The target is a phage tail protein from Aeromonas, possibly a single domain of it.

Target sequence: MTEPHIDSRTIKLRTPRGLESDVTVRALTALQLFDYQTYLADVEWPAQPPEGDDKAAHKYTLQVQRVVYELNATMAAFGLQYLHPAESIEEVKARVIRSYPLPDHIMRLALAVKELSGLAQPLAAEEEKTAQEGDAKEPADPKKA

Starting binder: SRRRRFLRALLDIARSLIDFLYFFGDDNPVLPPARSVFRRLSYYYRGGHDGRFDDREYRRLLRAFPSLIDDIRRSQERR

A model of the two together, with the target as the first chain:
Amino acid sequence: MTEPHIDSRTIKLRTPRGLESDVTVRALTALQLFDYQTYLADVEWPAQPPEGDDKAAHKYTLQVQRVVYELNATMAAFGLQYLHPAESIEEVKARVIRSYPLPDHIMRLALAVKELSGLAQPLAAEEEKTAQEGDAKEPADPKKA
Amino acid sequence: SRRRRFLRALLDIARSLIDFLYFFGDDNPVLPPARSVFRRLSYYYRGGHDGRFDDREYRRLLRAFPSLIDDIRRSQERR
């Protein structure tokens, strides 16, 4: 019996007190990709804040941050589901959230799964093009003191 | 610093939203404004210009996210 033809990546995670673990995530299968698409179709975004209310807009940003956390936790759960084949995706997601309480850990796992699955944009190149375009808006004249 | 942590958090949100928008279509009309927000955040955070990130720009970015999310919601509903 051959191993599945699926890309994987091992991520080293550290807590502030130095506890370390290695976590191996896999790319999404086609079925998991369809299931993730179903999840995304059902995402509920926070209600729009009133215009001109900066406090409400800030709270909205925090609410969006929570939604993005949930998107990433679900992605990480799909990438780790192979370790828990008898669990539903919701059970794996709950396990992931309990196991990796630092939000940065969840985001790193999710990014790895997205990269392996061809779902992450190659933002390093885009980021450089974006920075060049943005710099034209803020002309500092380095030749004049 | 608190300002850099905030910029980092917003940058991470913008990256996730761009990936999310690509999931719904490669020609999604919300991608250019989402990339514009990402470019501006990258200018301040990665470009080392966080000293130019004042209260006016902070409020501008706070308003940009609800607009992007509303566009995402409409994109999902057109499906």
């Amino acid at each position: 019996m051959t191993e599945p033809h699926i890309d994987s990546r091992t991520i080293k995670l550290r807590t502030p007190r130095g506890l370390e673990s290695d976590v191996t995530v896999r790319a999404l299968t086609a079925l998991q990709l369809f299931d993730y698409q179903t999840y995304l179709a059902d995402v509920e975004w926070p209600a729009q804040p009133p215009e001109g209310d900066d406090k409400a807009a800030h709270k909205y940003t925090l609410q969006v941050q929570r939604v993005v956390y949930e998107l990433n936790a679900t992605m990480a759960a799909f990438g780790l589901q192979y370790l828990h084949p008898a669990e539903s995706i919701e059970e794996v997601k709950a396990r992931v959230i309990r196991s990796y309480p630092l939000p940065d850990h969840i985001m790193r796992l999710a990014l790895a799964v997205k990269e392996l699955s061809g779902l992450a944009q190659p933002l390093a190149a885009e980021e450089e093009k974006t920075a060049q375009e943005g710099d034209a808006k803020e002309p500092a004249d380095p030749k004049k003191a | 610093s608190r300002r850099r942590r905030f910029l980092r958090a917003l940058l991470d949100i913008a990256r996730s939203l761009i990936d999310f928008l690509y999931f719904f279509g490669d020609d999604n009309p919300v991608l250019p404004p989402a990339r514009s927000v990402f470019r501006r955040l990258s200018y301040y955070y990665r470009g080392g210009h966080d000293g130019r990130f004042d209260d006016r720009e902070y409020r501008r970015l706070l308003r940009a996210f609800p607009s992007l999310i509303d566009d995402i919601r409409r994109s999902q509903e057109r499906r």

All structures and outcomes here are computer predictions, and none is a laboratory measurement.

## Trial 1

Ala9→Gln in the binder's helix 1, with Phe65→Trp and Asp70→Ser in helix 3, is predicted to destabilize the complex. Gln9 gains a hydrogen bond to the target's Gln65, Trp65 rests against target Thr61, and position 70 still only grazes target Gln48. The binder's Arg59 stops packing against target Asp54, but the contacts do not clearly explain the decline. The starting design remains the baseline, the design on which the next mutations are made.

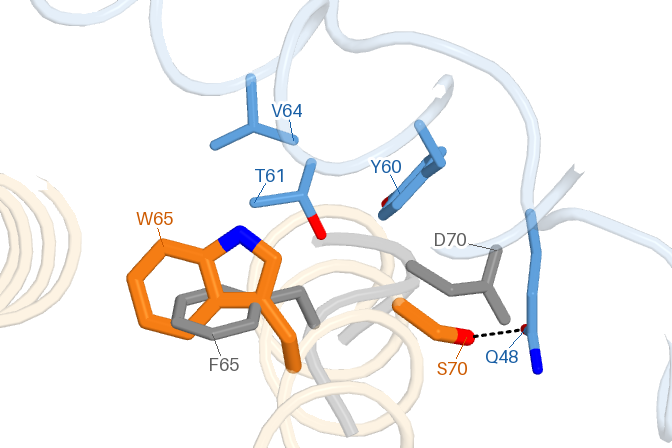
Phe65→Trp and Asp70→Ser near target Gln48, Tyr60, Thr61 and Val64, with old side chains gray, new ones orange and target residues blue. In every panel, a dashed line is a polar contact in that particular model; some don't hold up in repeat predictions, and the text doesn't count them.

## Trial 2

With Arg15→Trp and Leu17→Val in helix 1, predicted affinity falls sharply. In the baseline, Arg15 lies against the target's Leu123 and Leu17 against its Trp45. The variant cannot be placed reliably, so its contacts are unknown. Lost charge, added bulk or valine's shorter reach could each contribute. Both mutations are dropped.

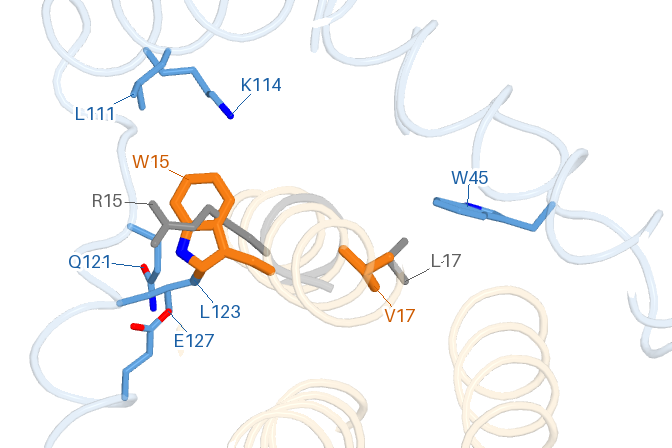
Arg15→Trp and Leu17→Val with target Trp45, Lys114, Leu123 and Glu127.

## Trial 3

Phe23→Gln in helix 1, plus Ile69→Val and Gln76→Ser in helix 3, is predicted to diminish binding. Phe23 covers the target's Leu33, Tyr36, Gln37, Leu40 and Leu119, whereas Gln23 reaches only Leu119. Val69 keeps isoleucine's partners. Ser76 loses glutamine's hydrogen bonds to target Trp45 and the Leu40 backbone, presumably because it is too short. The baseline stands.

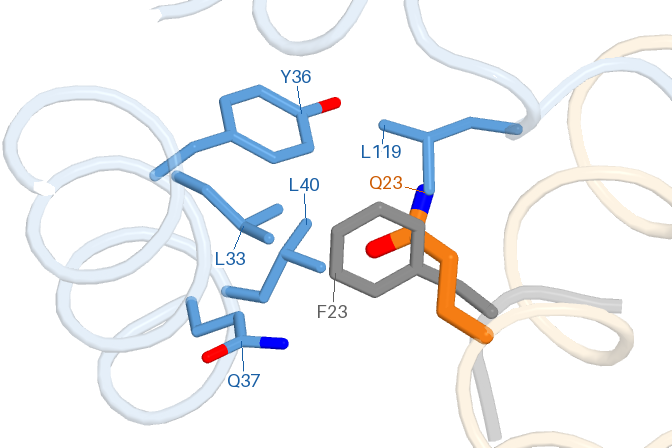
Phe23→Gln beside target Leu33, Tyr36, Gln37, Leu40 and Leu119.

## Trial 4

Computed binding goes down with Arg15→Ala in helix 1 and Tyr58→Phe and Arg73→Lys in helix 3. Ala15 gives up the contact with target Leu123, and Phe58 lacks the hydroxyl that bonded to target His58. Lys73 finds the backbone of target Ala41, but the binder shifts and its Asp19 and Tyr22 lose their hold on target Gln121. These losses may outweigh the new contacts, and nothing is kept.

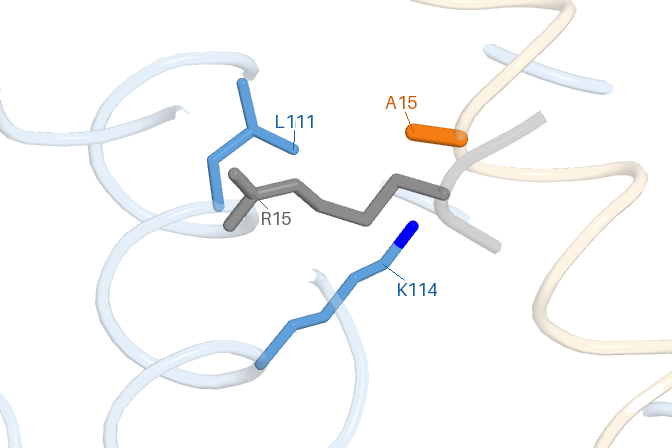
Arg15→Ala near target Leu111 and Lys114, with the old binder overlaid on the new pose.

## Trial 5

Phe24→Tyr in helix 1 and Ile69→Val in helix 3 leave predicted affinity essentially unchanged. Either ring at position 24 meets the target's Leu40. Valine, one carbon smaller than isoleucine, lets go of target Val64 but retains Trp45 and Tyr60. These conservative changes seem tolerated, though neither is adopted.

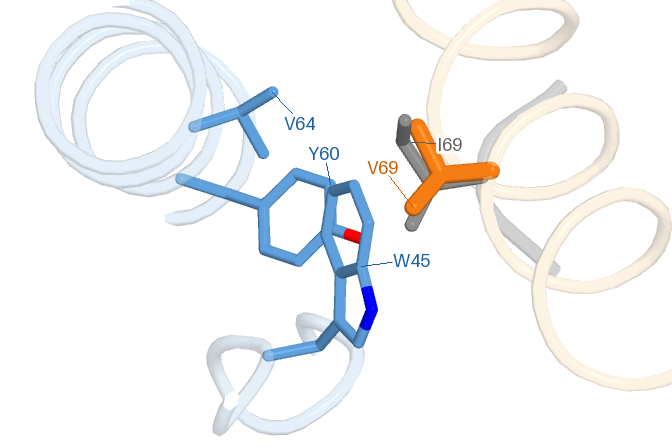
Ile69→Val among target Trp45, Tyr60 and Val64.

## Trial 6

Phe20→Tyr and Phe23→Gln, both in helix 1, are predicted to stabilize the complex. Tyr20 preserves the ring's contacts with target Leu40, Trp45 and Leu71 and adds a hydrogen bond to Trp45. Gln23 covers less than phenylalanine but still reaches target Leu40 and Leu119. Adding a polar bond without sacrificing packing makes Tyr20 the likelier source of the gain, although it is not tested alone. This variant becomes the baseline.

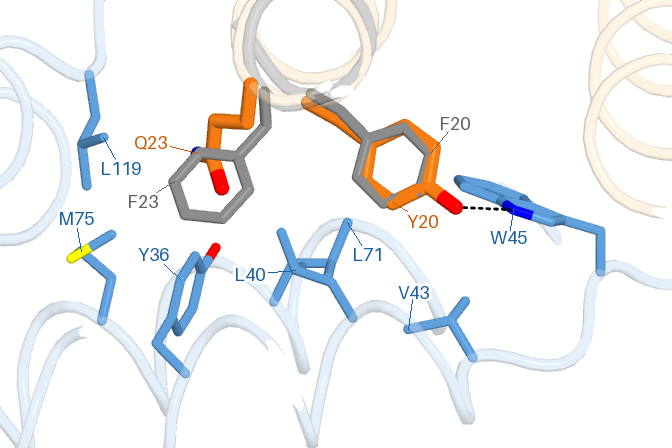
Phe20→Tyr and Phe23→Gln with target Leu40, Trp45, Leu71 and Leu119.

## Trial 7

Predicted affinity decreases steeply with Leu17→Phe in helix 1 and Arg73→Tyr in helix 3. Both original residues lean on the target's Trp45, and the variant has no dependable bound arrangement. Rigid rings may crowd a site that flexible chains fit. The pair is discarded.

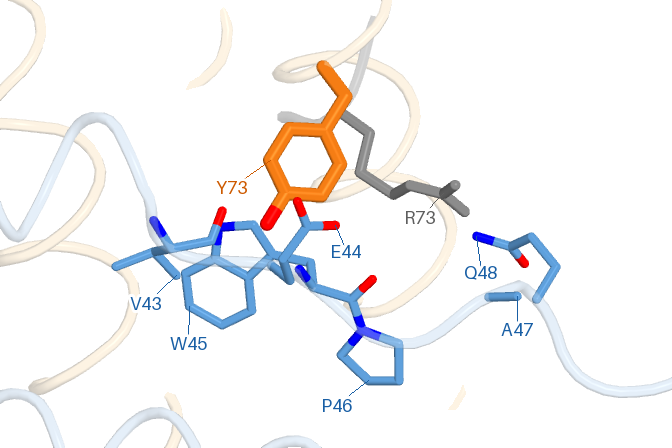
Arg73→Tyr beside target residues Val43 to Gln48, with the variant overlaid on the earlier pose.

## Trial 8

Arg8→Gly, Asp19→Gly and Tyr22→Phe, all in helix 1, are predicted to diminish binding greatly. The glycines remove the salt bridges from Arg8 to target Asp104 and from Asp19 to target Lys114, and their flexibility may also loosen the helix. Phe22 still touches target Gln121, but the binder's Tyr20 loses its bond to target Trp45. The baseline is retained.

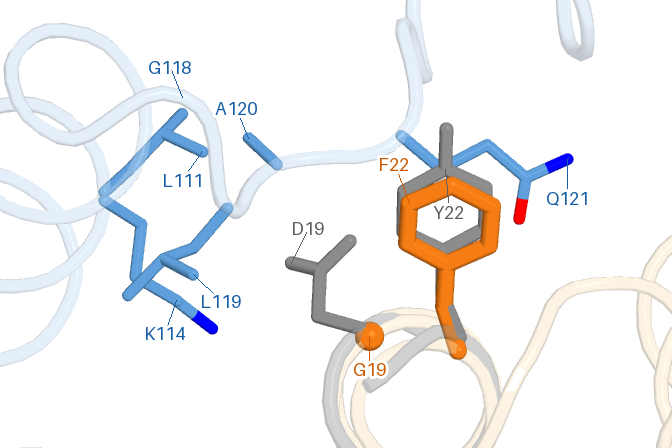
Asp19→Gly and Tyr22→Phe near target Lys114, Leu119, Ala120 and Gln121.

## Trial 9

Computed binding holds roughly steady with Arg35→Trp and Phe38→Thr in helix 2. Trp35 trades a salt bridge to target Glu126 for packing across Gln121, Leu123 and Glu126, perhaps an even exchange. Position 38 has no lasting contact in either model. Neither mutation is carried forward.

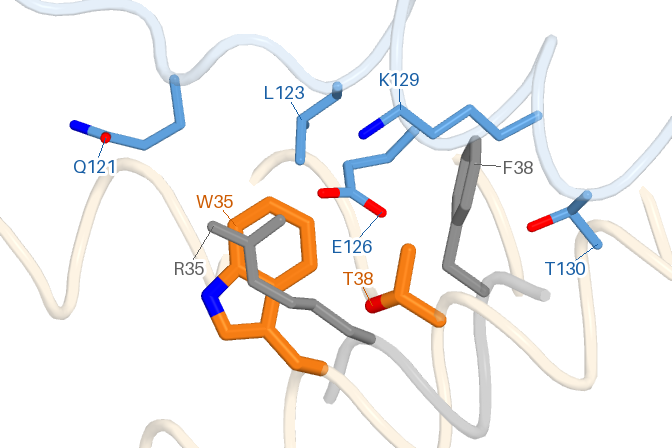
Arg35→Trp and Phe38→Thr with target Gln121, Leu123, Glu126 and Thr130.

## Trial 10

Phe6→Leu, Arg46→Val and Pro66→Val, one in each helix, are predicted to destabilize the complex severely. The binder docks differently. Position 6 moves from target His58 to Gln65 and Val68, and position 46 from the edge of target Glu127 to Glu126. Val66 meets target Trp45 and Tyr60 but lacks proline's backbone bond to target Gln48. So broad a rearrangement cannot be pinned on one mutation, and all are dropped.

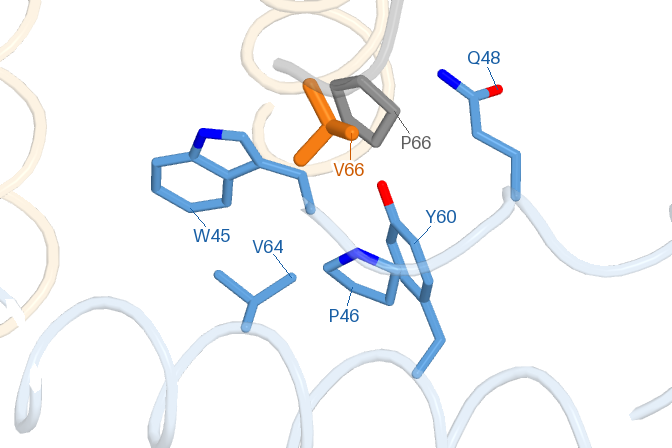
Pro66→Val near target Trp45, Gln48 and Tyr60, with the old binder overlaid on the new pose.

## Trial 11

Arg15→Tyr and Tyr22→Asn in helix 1, with Pro66→Phe in helix 3, bring a large fall in predicted affinity. Tyr15 settles against target Leu123 and Glu126 but loses arginine's bond to the Gln121 backbone, and the small Asn22 no longer reaches Gln121. Phe66 keeps proline's contacts and adds target Ala57, so the weakened grip around Gln121 is the more visible suspect. The baseline stays.

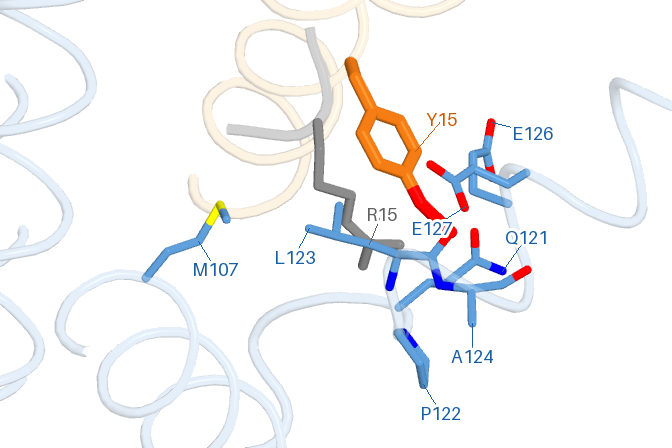
Arg15→Tyr beside target Gln121, Leu123, Glu126 and Glu127.

## Trial 12

Computed binding goes far down with Ile13→Val and Leu17→His in helix 1 and Arg73→His in helix 3. In the baseline, Ile13 touches target Gln65 while Leu17 and Arg73 flank target Trp45. The variant yields no trustworthy complex and is set aside. Smaller, larger and more polar replacements of Leu17 have now all accompanied this result, suggesting a close fit for leucine, though other mutations are always present.

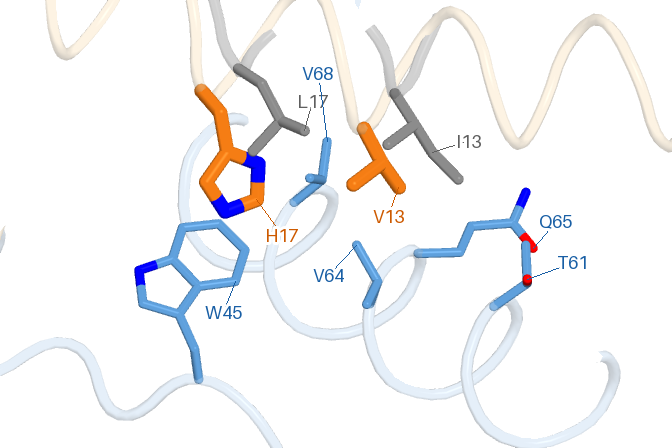
Ile13→Val and Leu17→His near target Trp45, Gln65 and Val68, with the variant overlaid on the earlier pose.

## Trial 13

Arg8→Gln, Ala9→Arg and Leu10→Met in helix 1 are predicted to boost binding. Where alanine only brushed the target's Gln65, the long Arg9 hydrogen-bonds to it and also lies along target Leu62. Met10, like leucine, just skims target Thr61. Gln8 forfeits the salt bridge to target Asp104, which therefore appears dispensable. Arg9 plausibly contributes most, and all three enter the baseline.

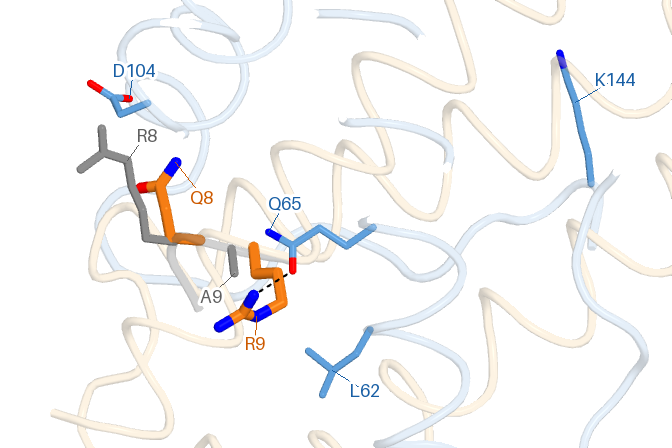
Ala9→Arg and Arg8→Gln with target Leu62, Gln65 and Asp104.

## Trial 14

Predicted affinity decreases markedly with Ile18→His, Arg46→His and Pro66→His, one per helix. His18 retains target Gln121 and Leu123, but His46, shorter than arginine and mostly uncharged, loses the salt bridge to target Glu127. His66 stays against target Pro49 and Tyr60 without the backbone bond to Gln48. The binder's Phe6 also loses contacts. The broken polar links may explain the decline, and the baseline holds.

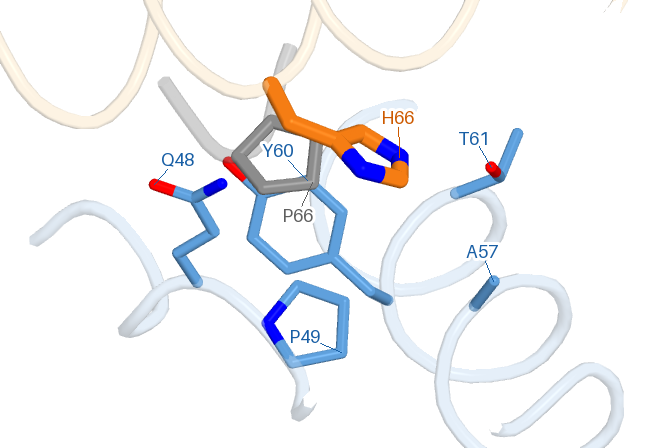
Pro66→His among target Gln48, Pro49, Ala57 and Tyr60.

## Trial 15

With Asp12→Pro in helix 1 and Pro66→Ile and Asp70→Gly in helix 3, predicted affinity rises. Pro12 maintains contact with target Met107, while Gly70 nearly lets go of target Gln48. Ile66 keeps the backbone bond to Gln48 and adds target Ala57 to its contacts with Pro49 and Tyr60. Elsewhere, the binder's Arg15 and Arg73 bond to the backbones of target Gln121 and Trp45, respectively.

Isoleucine may suit this nonpolar patch, but Phe66 reached the same residues in trial 11, so the accompanying mutations probably matter too. Proline and glycine usually disfavor helices, making the gain harder to explain. All three join the baseline.

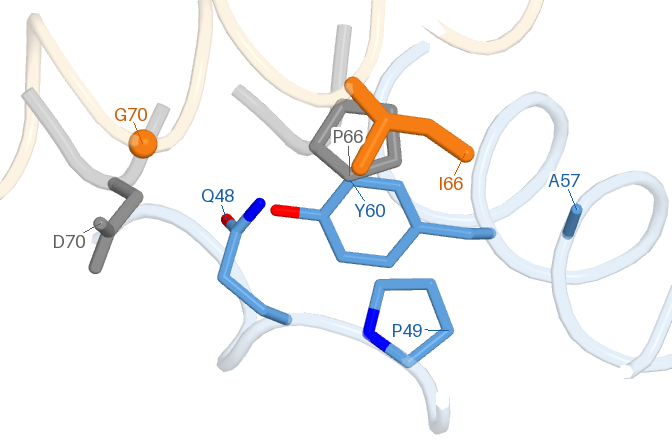
Pro66→Ile and Asp70→Gly beside target Gln48, Pro49, Ala57 and Tyr60.

## Trial 16

Val37→Leu and Arg40→Gln in helix 2, plus Ser67→Arg in helix 3, make little difference to computed binding. Position 37 stays clear of the target, and position 67 still hardly reaches its Gln48. Gln40 abandons target Pro139 and a salt bridge to Asp141. The binder shifts and its Arg15 pairs with target Glu128, possibly compensating. The baseline is unchanged.

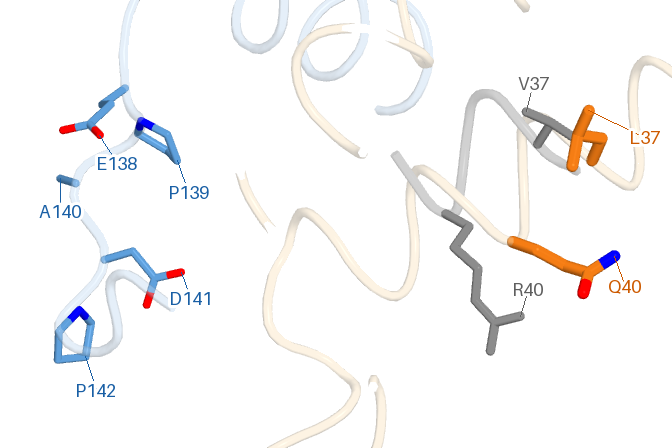
Arg40→Gln and Val37→Leu near the target loop from Glu138 to Pro142.

## Trial 17

Predicted affinity stays about level with Gln8→Lys and Phe24→Tyr in helix 1. Neither residue at position 8 engages the target steadily, and Tyr24 meets target Leu40 as phenylalanine does, despite a shift in the binder's position. The added charge and hydroxyl seem to offer nothing, and neither is kept.

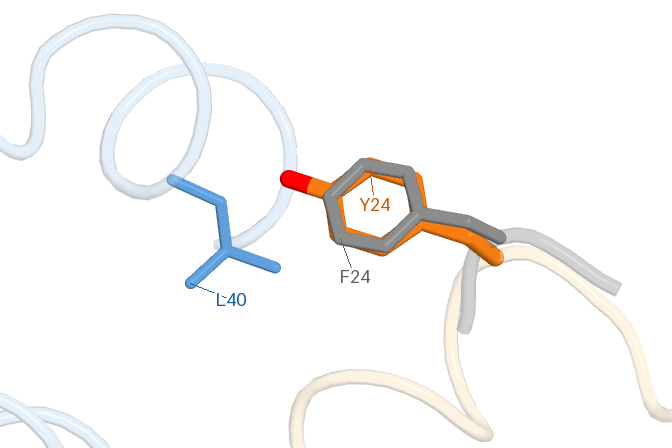
Phe24→Tyr next to target Leu40.

## Trial 18

Ile18→Lys and Tyr22→Leu in helix 1, with Arg59→Gln in helix 3, are predicted to diminish binding. Lys18 forms a salt bridge with target Glu126 in place of packing against Gln121 and Leu123. Leu22 also loses Gln121, and the binder's Asp19 no longer bonds to that residue's backbone. Position 59 remains marginal to target Asp54. An exposed charge pair apparently cannot replace this cluster, and the baseline stands.

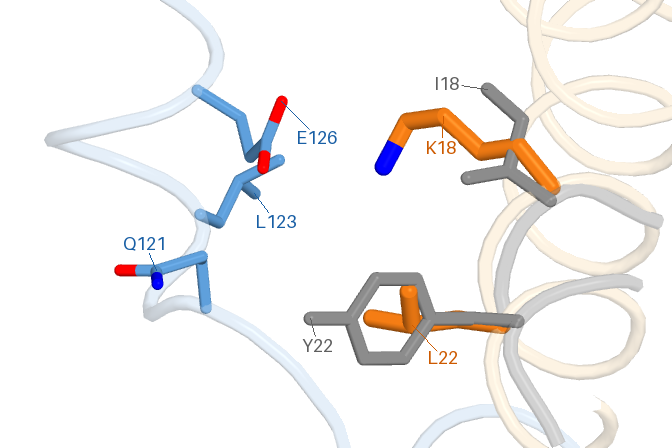
Ile18→Lys and Tyr22→Leu with target Gln121, Leu123 and Glu126.

## Trial 19

Phe24→Tyr in helix 1 and Arg35→Lys in helix 2 have no clear effect on predicted affinity. Tyr24 eases away from target Leu40, while Lys35 rests on target Gln121, which arginine only skimmed. These small changes may offset each other, and neither is adopted.

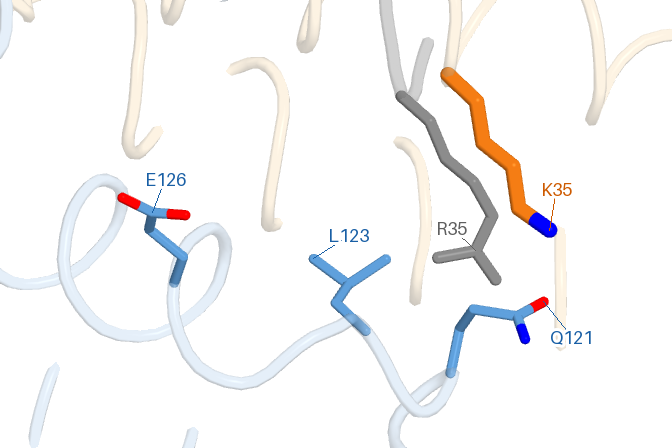
Arg35→Lys near target Gln121, Leu123 and Glu126.

## The final design

The best design is the baseline from trial 15, with a confidently modelled interface and much higher predicted affinity than the start. It carries Arg8→Gln, Ala9→Arg, Leu10→Met, Asp12→Pro, Phe20→Tyr, Phe23→Gln, Pro66→Ile and Asp70→Gly.

Final binder: SRRRRFLQRMLPIARSLIDYLYQFGDDNPVLPPARSVFRRLSYYYRGGHDGRFDDREYRRLLRAFISLIGDIRRSQERR

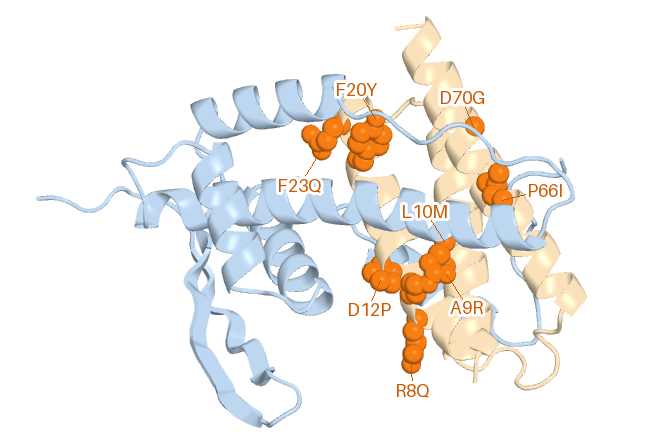
The final complex, with the target pale blue, the binder pale orange and side chains that differ from the start as orange spheres.

## What this target wants

The predictions favor enclosing the target's Trp45 with the binder's Leu17, Tyr20, Ile69, Ile72 and Arg73. Position 20 suits a ring that can also hydrogen-bond, and position 69 a branched aliphatic chain. Nearby, they favor Ile66 against target Pro49, Ala57 and Tyr60, with its backbone bonded to Gln48.

Around target Gln121, the favored binder residues are a long hydrogen-bond donor at 15, a nonpolar chain at 18, an acid at 19 facing target Lys114, and an aromatic ring at 22. A long polar chain at 9 reaches target Gln65, while arginines in helix 2 complement the target's acidic stretch from Glu126 to Asp141. Binder positions 8, 24 and 35 appear more forgiving.

Because mutations come in groups, the warnings are inferences. The predictions argue against replacing the binder's Leu17, putting rings at 73, losing Arg15 or Arg46, and stripping away the contacts with target Gln121 and Lys114, even in exchange for a new contact elsewhere.